User: What is the target?

Advisor: It is the probable transcription termination protein NusA from Archaea, possibly a single domain of it. The site spans helices, strands and loops, mixing hydrophobic patches with exposed backbone and charged side chains.

User: Here is the target: MGFTLDQEAIQYISYFENISGATIDDCVVMEDDKIVFIVKKGQAGLAIGKRGSNIKKAQRDLKKEIEIIENGETPEDLIKNSLAPADVTDVTISTSNEGKDVAFVKVPQKQRGIAIGKGGSKIDRCRRLVQRHFEIDEVILTKS

And the starting minibinder, 94 residues long: SSPESAQRAFRYMAELARSAESVEAYVEQAAALFYELERELERRRRRRAESGEEDEEEDEIIERIENALFVIELWLKQFGLEEEFKAVVRRLEQ

Backbone model:
Amino acid sequence: MGFTLDQEAIQYISYFENISGATIDDCVVMEDDKIVFIVKKGQAGLAIGKRGSNIKKAQRDLKKEIEIIENGETPEDLIKNSLAPADVTDVTISTSNEGKDVAFVKVPQKQRGIAIGKGGSKIDRCRRLVQRHFEIDEVILTKS
Amino acid sequence: SSPESAQRAFRYMAELARSAESVEAYVEQAAALFYELERELERRRRRRAESGEEDEEEDEIIERIENALFVIELWLKQFGLEEEFKAVVRRLEQ
């Protein structure tokens, strides 16, 4: 794990692991009163629970909206999970002229709005996750 | 179990997005599935209430449908398609 969790994130993770039994690899607190839990691959169902009980309980207890993203073992997988339902057709990682790692992400032109999300929320979330988990400095959507 | 059925529904929503021809088609398909599952749930709940007896298999089927309905809504909401989705569901209900 190549990043530092603050005390708030640690508390949210500990809480949610306790009520759900899922392994939570990361937690991103968004500006619009949302918490995004990055759940171990294959454990979204544990995190959600019976009729969404774990999500509903967490929302009541934390007074925030809860979103679930499954983790990925590669930058490609995590980006695909983060930008769903947009169809990510290619991910190329390269070093920019300034020495930063950049992920160039291809999506169909008609799906770029879905990948970006309202107010850029989805692409911003994706950028934060790949920076934290893979030390990728930028994510740029390219035309396919 | 509920974790397993929720996991399958979660994966299904992702797979549906990859196969859909457009965002509109994806939302239409998700809404159609949601509407059909709601009607099936209503029929099964009515039958269970009329029976009055314990039926663990029927209770499990009802639970799986309830899990799928929650996951569909969660998925559409967290990916910013909730308003479009609800509009299509309302249309189908008429």
């Amino acid at each position: 794990m190549g990043f530092t969790l603050d005390q708030e994130a640690i508390q949210y993770i500990s809480y949610f692991e306790n009520i759900s039994g899922a392994t939570i690899d990361d937690c991103v607190v968004m500006e619009d009163d949302k918490i995004v839990f990055i759940v171990k691959k294959g454990q979204a169902g544990l995190a959600i629970g019976k009729r969404g009980s774990n999500i509903k309980k967490a929302q009541r207890d934390l007074k925030k909206e809860i979103e679930i993203i499954e983790n990925g073992e590669t930058p490609e997988d995590l980006i695909k999970n983060s930008l769903a339902p947009a169809d990510v057709t290619d991910v190329t990682i390269s070093t920019s002229n300034e020495g930063k790692d950049v992920a160039f992400v291809k999506v169909p032109q008609k799906q770029r709005g879905i990948a970006i999300g309202k107010g850029g929320s989805k692409i911003d979330r994706c950028r934060r996750l790949v920076q934290r988990h893979f030390e990728i400095d930028e994510v740029i959507l390219t035309k396919s | 179990s509920s974790p397993e059925s929720a996991q399958r529904a979660f994966r299904y929503m992702a797979e549906l997005a990859r196969s859909a021809e457009s965002v509109e088609a994806y939302v239409e398909q998700a809404a159609a599935l949601f509407y059909e599952l709601e009607r099936e749930l209503e029929r099964r709940r009515r039958r269970r209430a009329e029976s009055g007896e314990e039926d663990e298999e029927e209770d499990e089927i009802i639970e799986r449908i309830e899990n799928a309905l929650f996951v569909i809504e969660l998925w559409l909401k967290q990916f910013g398609l909730e308003e479009e989705f609800k509009a299509v569901v309302r249309r189908l209900e008429q």

How are replacements judged?

Advisor: Each round is compared with the reference, the best design so far. All structures and all changes in binding are computed predictions, with no measurement to confirm them.

User: What does F10L do, in the binder's first helix?

Advisor: F10L ranks far lower. The binder's Phe10 rests against target Ala44 and Ile68, whereas leucine keeps Ala44 and trades Ile68 for Ile48. The ring's longer reach may matter in this setting.

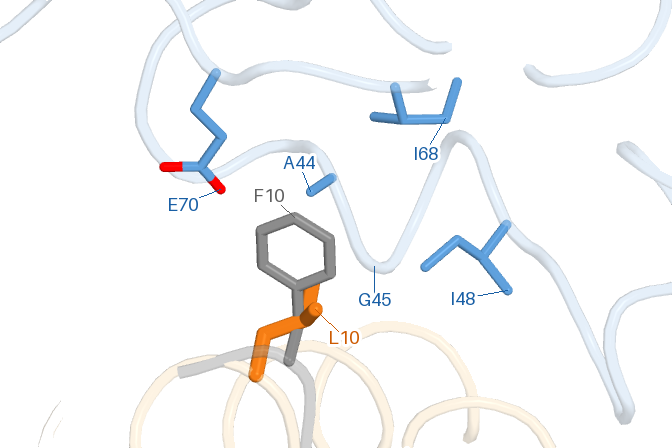
F10L is shown near target Ala44, Ile48 and Ile68, with the old side chain gray, the new one orange and target residues blue. These views use one predicted model apiece and draw its polar contacts as dashes; the discussion ignores those that don't recur across predictions.

User: And A17V, further along that helix?

Advisor: A17V comes out far behind in the prediction. Both alanine and valine touch target Pro85, so the contacts don't explain the drop. A branched side chain may crowd this spot or suit the helix less well.

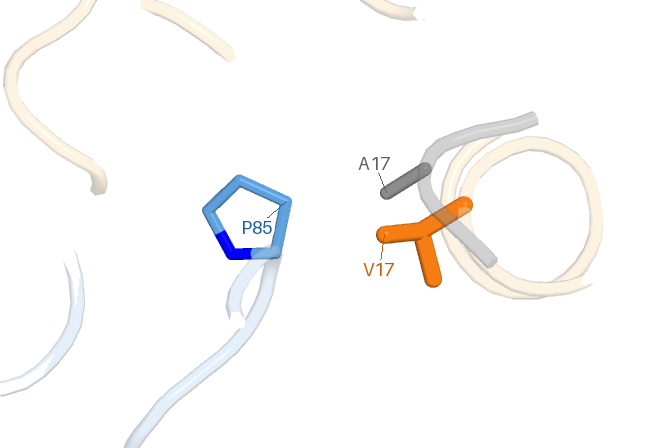
A17V is shown beside target Pro85.

User: What about Q7Y/L74K, in the first and third helices?

Advisor: Q7Y/L74K ranks far lower, and the complex cannot be modelled reliably. In the reference, binder Gln7 hydrogen-bonds to target Glu70 and the backbone of Ala44 and Gly45, while binder Leu74 touches target Ile48. Tyrosine could disrupt those bonds and lysine could put charge on a hydrophobic patch, but their effects can't be separated.

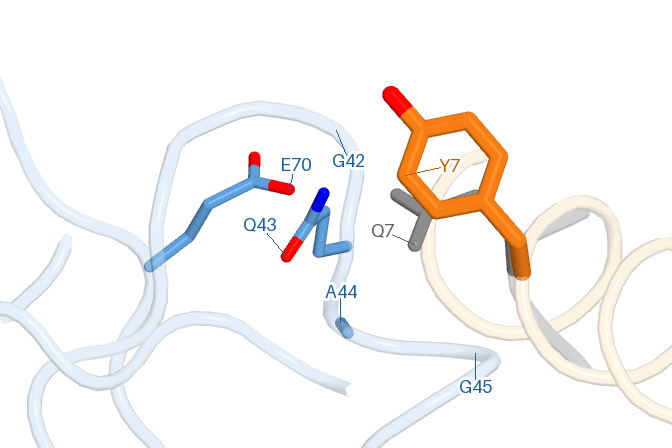
Q7Y is shown with target Gly42, Ala44, Gly45 and Glu70.

User: How does V23Y fare, in the second helix?

Advisor: V23Y ranks about level and is not kept. Either side chain lies against target Ile114, suggesting room for a larger group. Elsewhere, binder Arg18 gains a hydrogen bond to target Asn81, and binder Trp75 loses target Ala84.

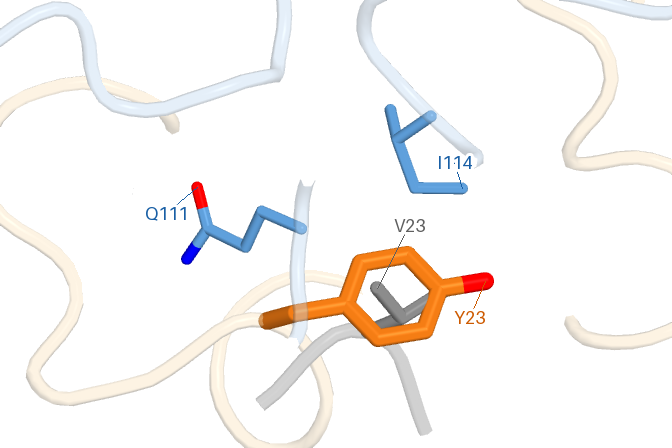
V23Y is shown with target Gln111 and Ile114.

User: What happens with N67Q, in the third helix?

Advisor: N67Q is expected to hurt greatly. The binder's Asn67 hydrogen-bonds to the backbone of target Arg51. Glutamine carries the same amide one carbon further out, which may spoil the geometry, though there is no dependable structure to check.

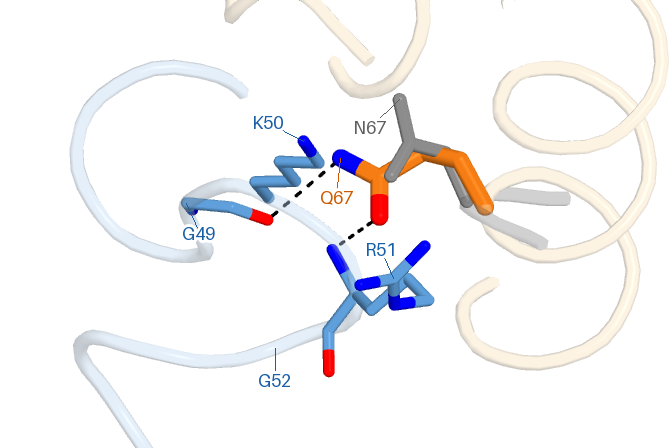
N67Q is shown near target Lys50, Arg51 and Gly52.

User: And Q78D, near that helix's end?

Advisor: With Q78D the modelled interaction gets much weaker, and the binder's placement is uncertain. Its Gln78 lies against target Glu67 and hydrogen-bonds to the backbone of Ile68. Aspartate is shorter and negative, so it may miss that backbone and repel Glu67.

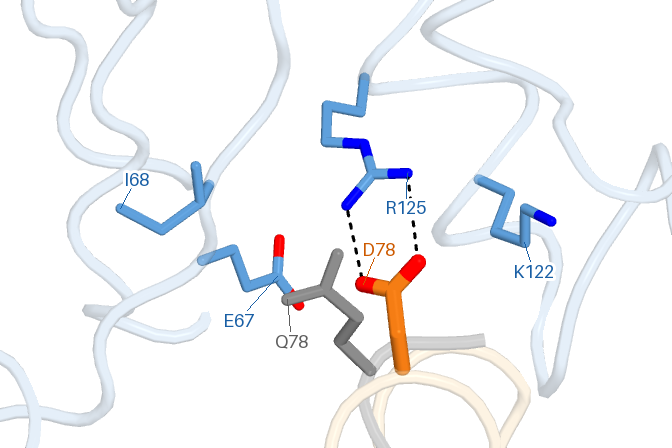
Q78D is shown with target Glu67, Ile68, Lys122 and Arg125.

User: What does N67Y/L74M give?

Advisor: N67Y/L74M falls far behind in the prediction, with no trustworthy bound arrangement. Losing the asparagine's bond to the backbone of target Arg51 would fit the N67Q result, but methionine could also disturb the contact with target Ile48.

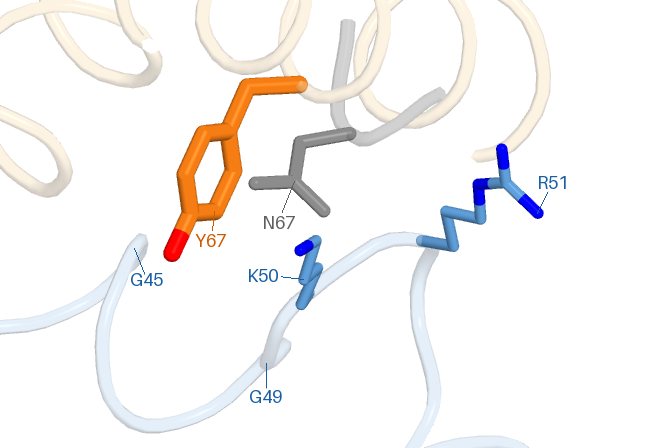
N67Y is shown near target Gly49, Lys50 and Arg51.

User: How about F70Q/W75V, both in the third helix?

Advisor: F70Q/W75V ranks much lower. The binder's Phe70 spreads across target Ile48, Arg51, Gly52, Ile55 and Lys56, while glutamine only touches Arg51 and hydrogen-bonds to Lys56. Valine gives up the tryptophan's contact with target Ala84, and target Ile68 now lies against binder Gln78 instead of Phe10. Lost hydrophobic coverage is a plausible cause, though neither replacement is isolated.

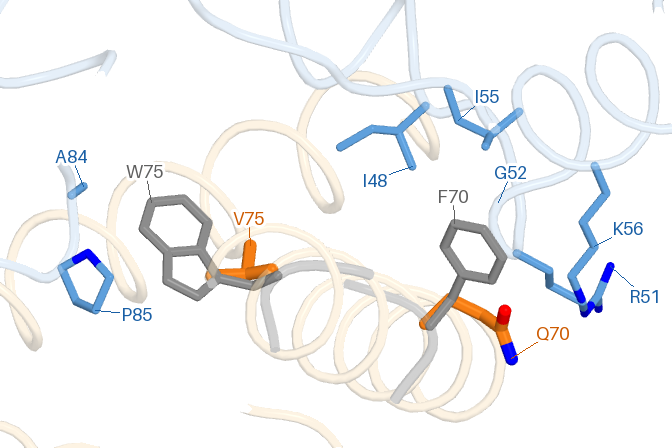
F70Q/W75V is shown with target Ile48, Arg51, Ile55, Lys56 and Ala84.

User: And K77H, in the same helix?

Advisor: K77H leaves the prediction essentially unchanged, so lysine stays. Its salt bridge to target Glu65 gives way to a hydrogen bond and close contact from histidine, which may compensate.

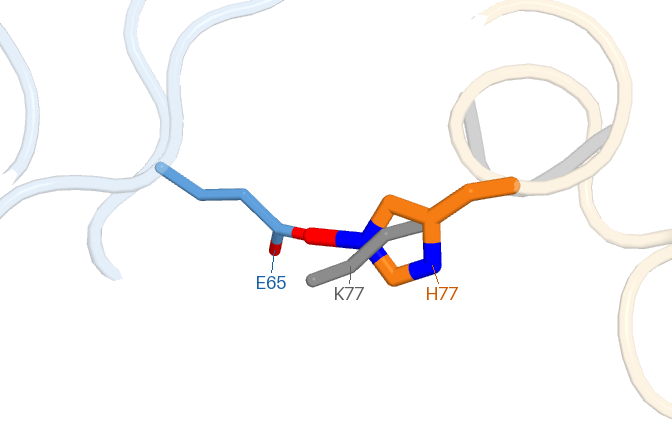
K77H is shown beside target Glu65.

User: What about F10L/A17I?

Advisor: F10L/A17I makes the modelled interaction far weaker. Leucine again exchanges target Ile68 for Ile48, while isoleucine touches target Pro85 and also Gln111. Since F10L alone ranks far lower, the isoleucine's share is unclear.

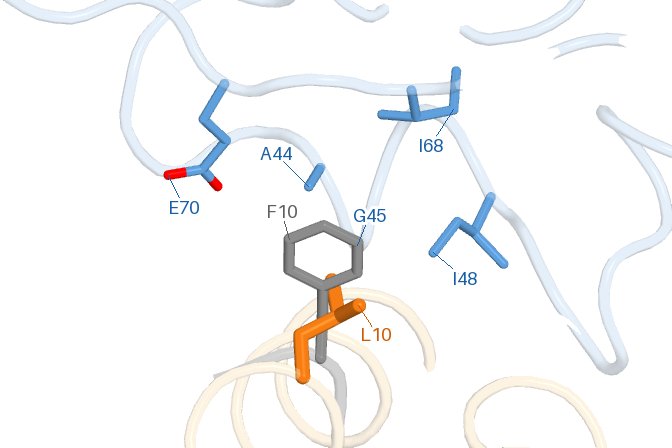
F10L is shown with target Ala44, Ile48 and Ile68.

User: What does Q78V do?

Advisor: Q78V is expected to hurt a great deal. Valine still touches target Glu67, and its backbone hydrogen-bonds to target Arg125, but the bond to the Ile68 backbone disappears. Together with Q78D, this suggests that glutamine's long, neutral amide suits the target strand.

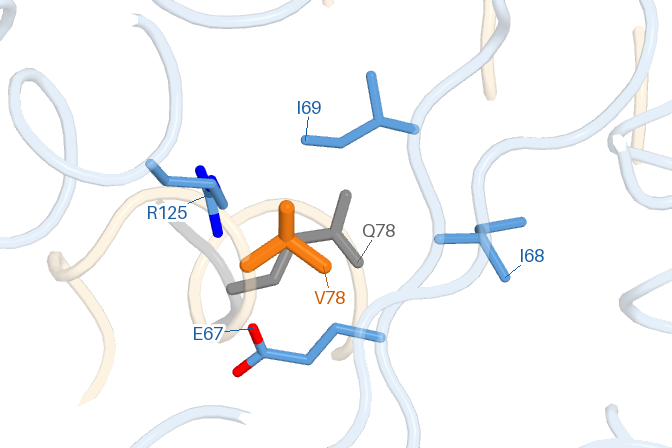
Q78V is shown with target Glu67, Ile68 and Arg125.

User: And F79N, next door?

Advisor: F79N ranks higher and becomes the reference. The binder's Phe79 sits against target Ala84, Pro85 and Lys122. Asparagine keeps Pro85 and hydrogen-bonds to Lys122, so a polar group may suit this lysine's surroundings better than a ring.

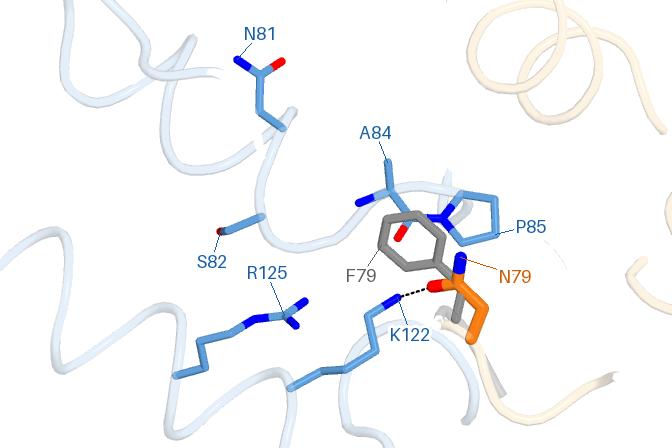
F79N is shown with target Ala84, Pro85 and Lys122.

User: What comes of R11H/V71A, in the first and third helices?

Advisor: R11H/V71A ranks far below the new reference. Histidine hydrogen-bonds to target Glu70, where arginine has no lasting contact, but alanine only grazes target Ile48, which valine rests against. Binder Ala6 also loses target Gly45, and the backbone of binder Gln78 bonds to target Arg125. The added bonds may not repay the looser packing, though either replacement could be responsible.

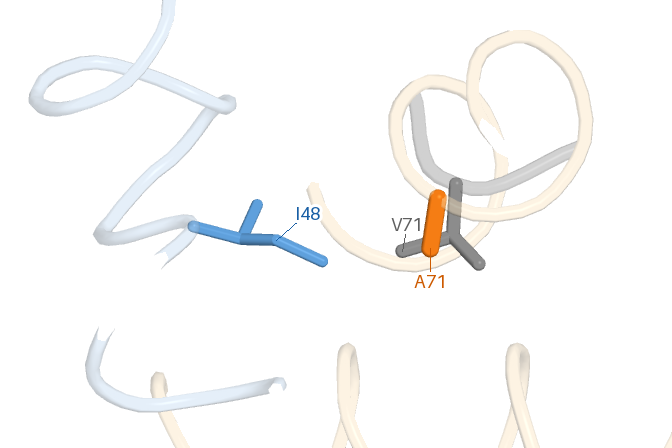
V71A is shown beside target Ile48.

User: How about A6N/A17G, both in the first helix?

Advisor: A6N/A17G comes out ahead in the prediction and joins F79N in the reference. Binder Asn6 keeps alanine's contacts with target Gly45 and Ile48 and adds hydrogen bonds to the backbone of Gly45 and Gly49. Binder Gly17 gives up target Pro85 and bonds through its own backbone to Gln111. Meanwhile binder Arg18 meets target Asp87, and binder Val71 leaves Ile48. The amide may satisfy exposed backbone and glycine may allow a closer approach, but the credit belongs to the pair.

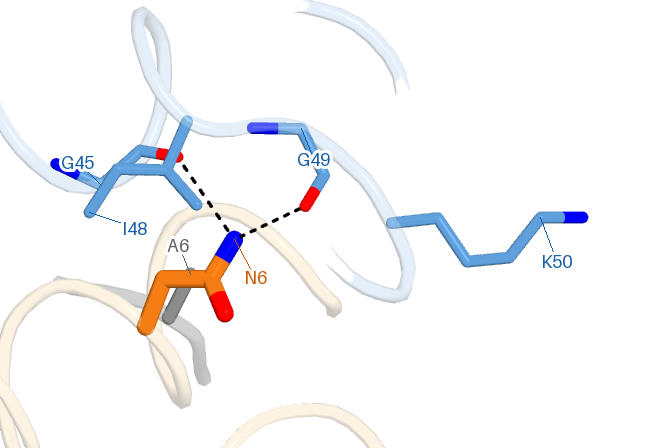
A6N is shown with target Gly45, Ile48 and Gly49.

User: What does F10L/F70R do?

Advisor: F10L/F70R ranks about the same and is not carried forward. Leucine loses target Ile68, arginine retains only target Arg51 from the ring's broad footprint, and binder Leu74 shifts from target Ile48 to Ile55. The contacts don't explain why this is tolerated when earlier rounds at these positions rank far lower. The replacements now in the reference may reduce its reliance on the rings.

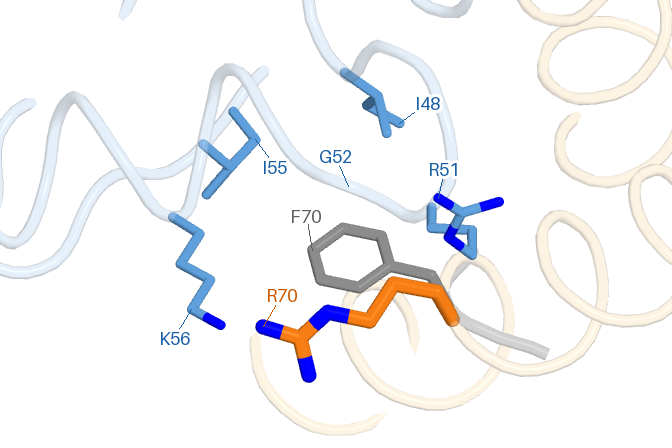
F70R is shown with target Ile48, Arg51, Ile55 and Lys56.

User: And L74F/N79Q?

Advisor: L74F/N79Q comes out roughly even in the prediction, so the reference stands. Phenylalanine extends beyond target Ile48 to Ile55, Ile66 and Ile68, and binder Val71 regains Ile48. Glutamine preserves the hydrogen bond to target Lys122 and touches Pro85. Broader contact brings no evident predicted gain here.

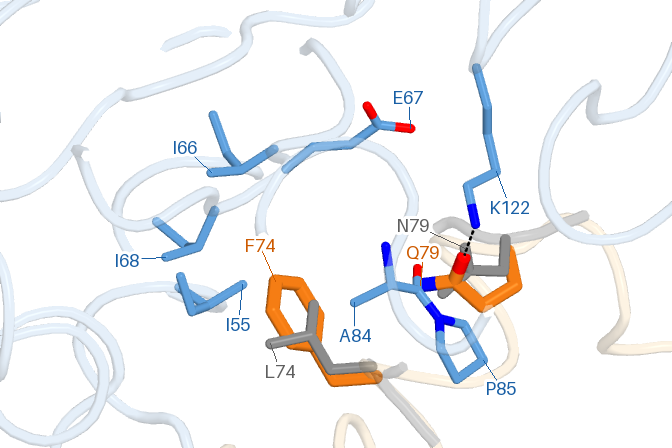
L74F/N79Q is shown with target Ile55, Ile66, Ile68, Pro85 and Lys122.

User: Which design is best overall?

Advisor: The one carrying A6N/A17G/F79N, which ranks far higher than the start and has a confidently modelled interface.

Its sequence is: SSPESNQRAFRYMAELGRSAESVEAYVEQAAALFYELERELERRRRRRAESGEEDEEEDEIIERIENALFVIELWLKQNGLEEEFKAVVRRLEQ

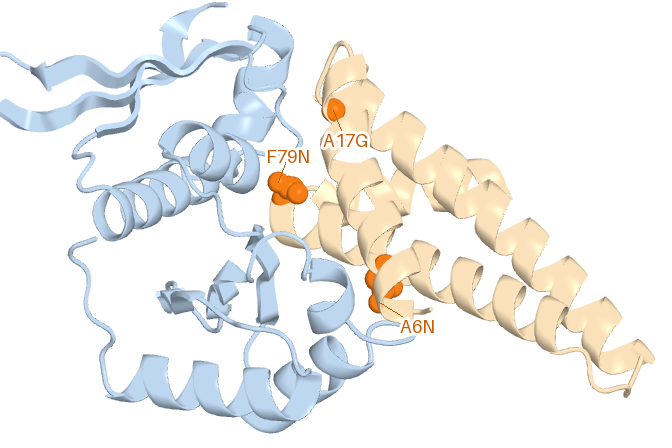
The whole complex is shown with the target pale blue, the binder pale orange and the side chains changed by A6N/A17G/F79N as orange spheres.

User: What does this target want from a binder?

Advisor: The predictions favor neutral amides that reach the target's backbone: binder Asn6 and Gln7 around target Gly45, binder Asn67 at target Arg51, and binder Gln78 at target Ile68. They also favor a hydrogen-bonding side chain at binder position 79, facing target Lys122, and a small residue at 17, although Gly17 is supported only together with Asn6.

Between these polar contacts, binder Phe10, Phe70 and Leu74 cover the hydrophobic patch around target Ile48. The rings are a sensible default, though their importance appears to depend on the rest of the binder. Positions 23 and 77 each tolerate an alternative that keeps the same target partner.

The predictions argue against valine at binder position 17, lengthening Asn67, and exchanging Gln78 for aspartate or valine. Replacing Gln7, putting a charge at 74 or shrinking Val71 also looks risky, though that evidence comes only from paired replacements.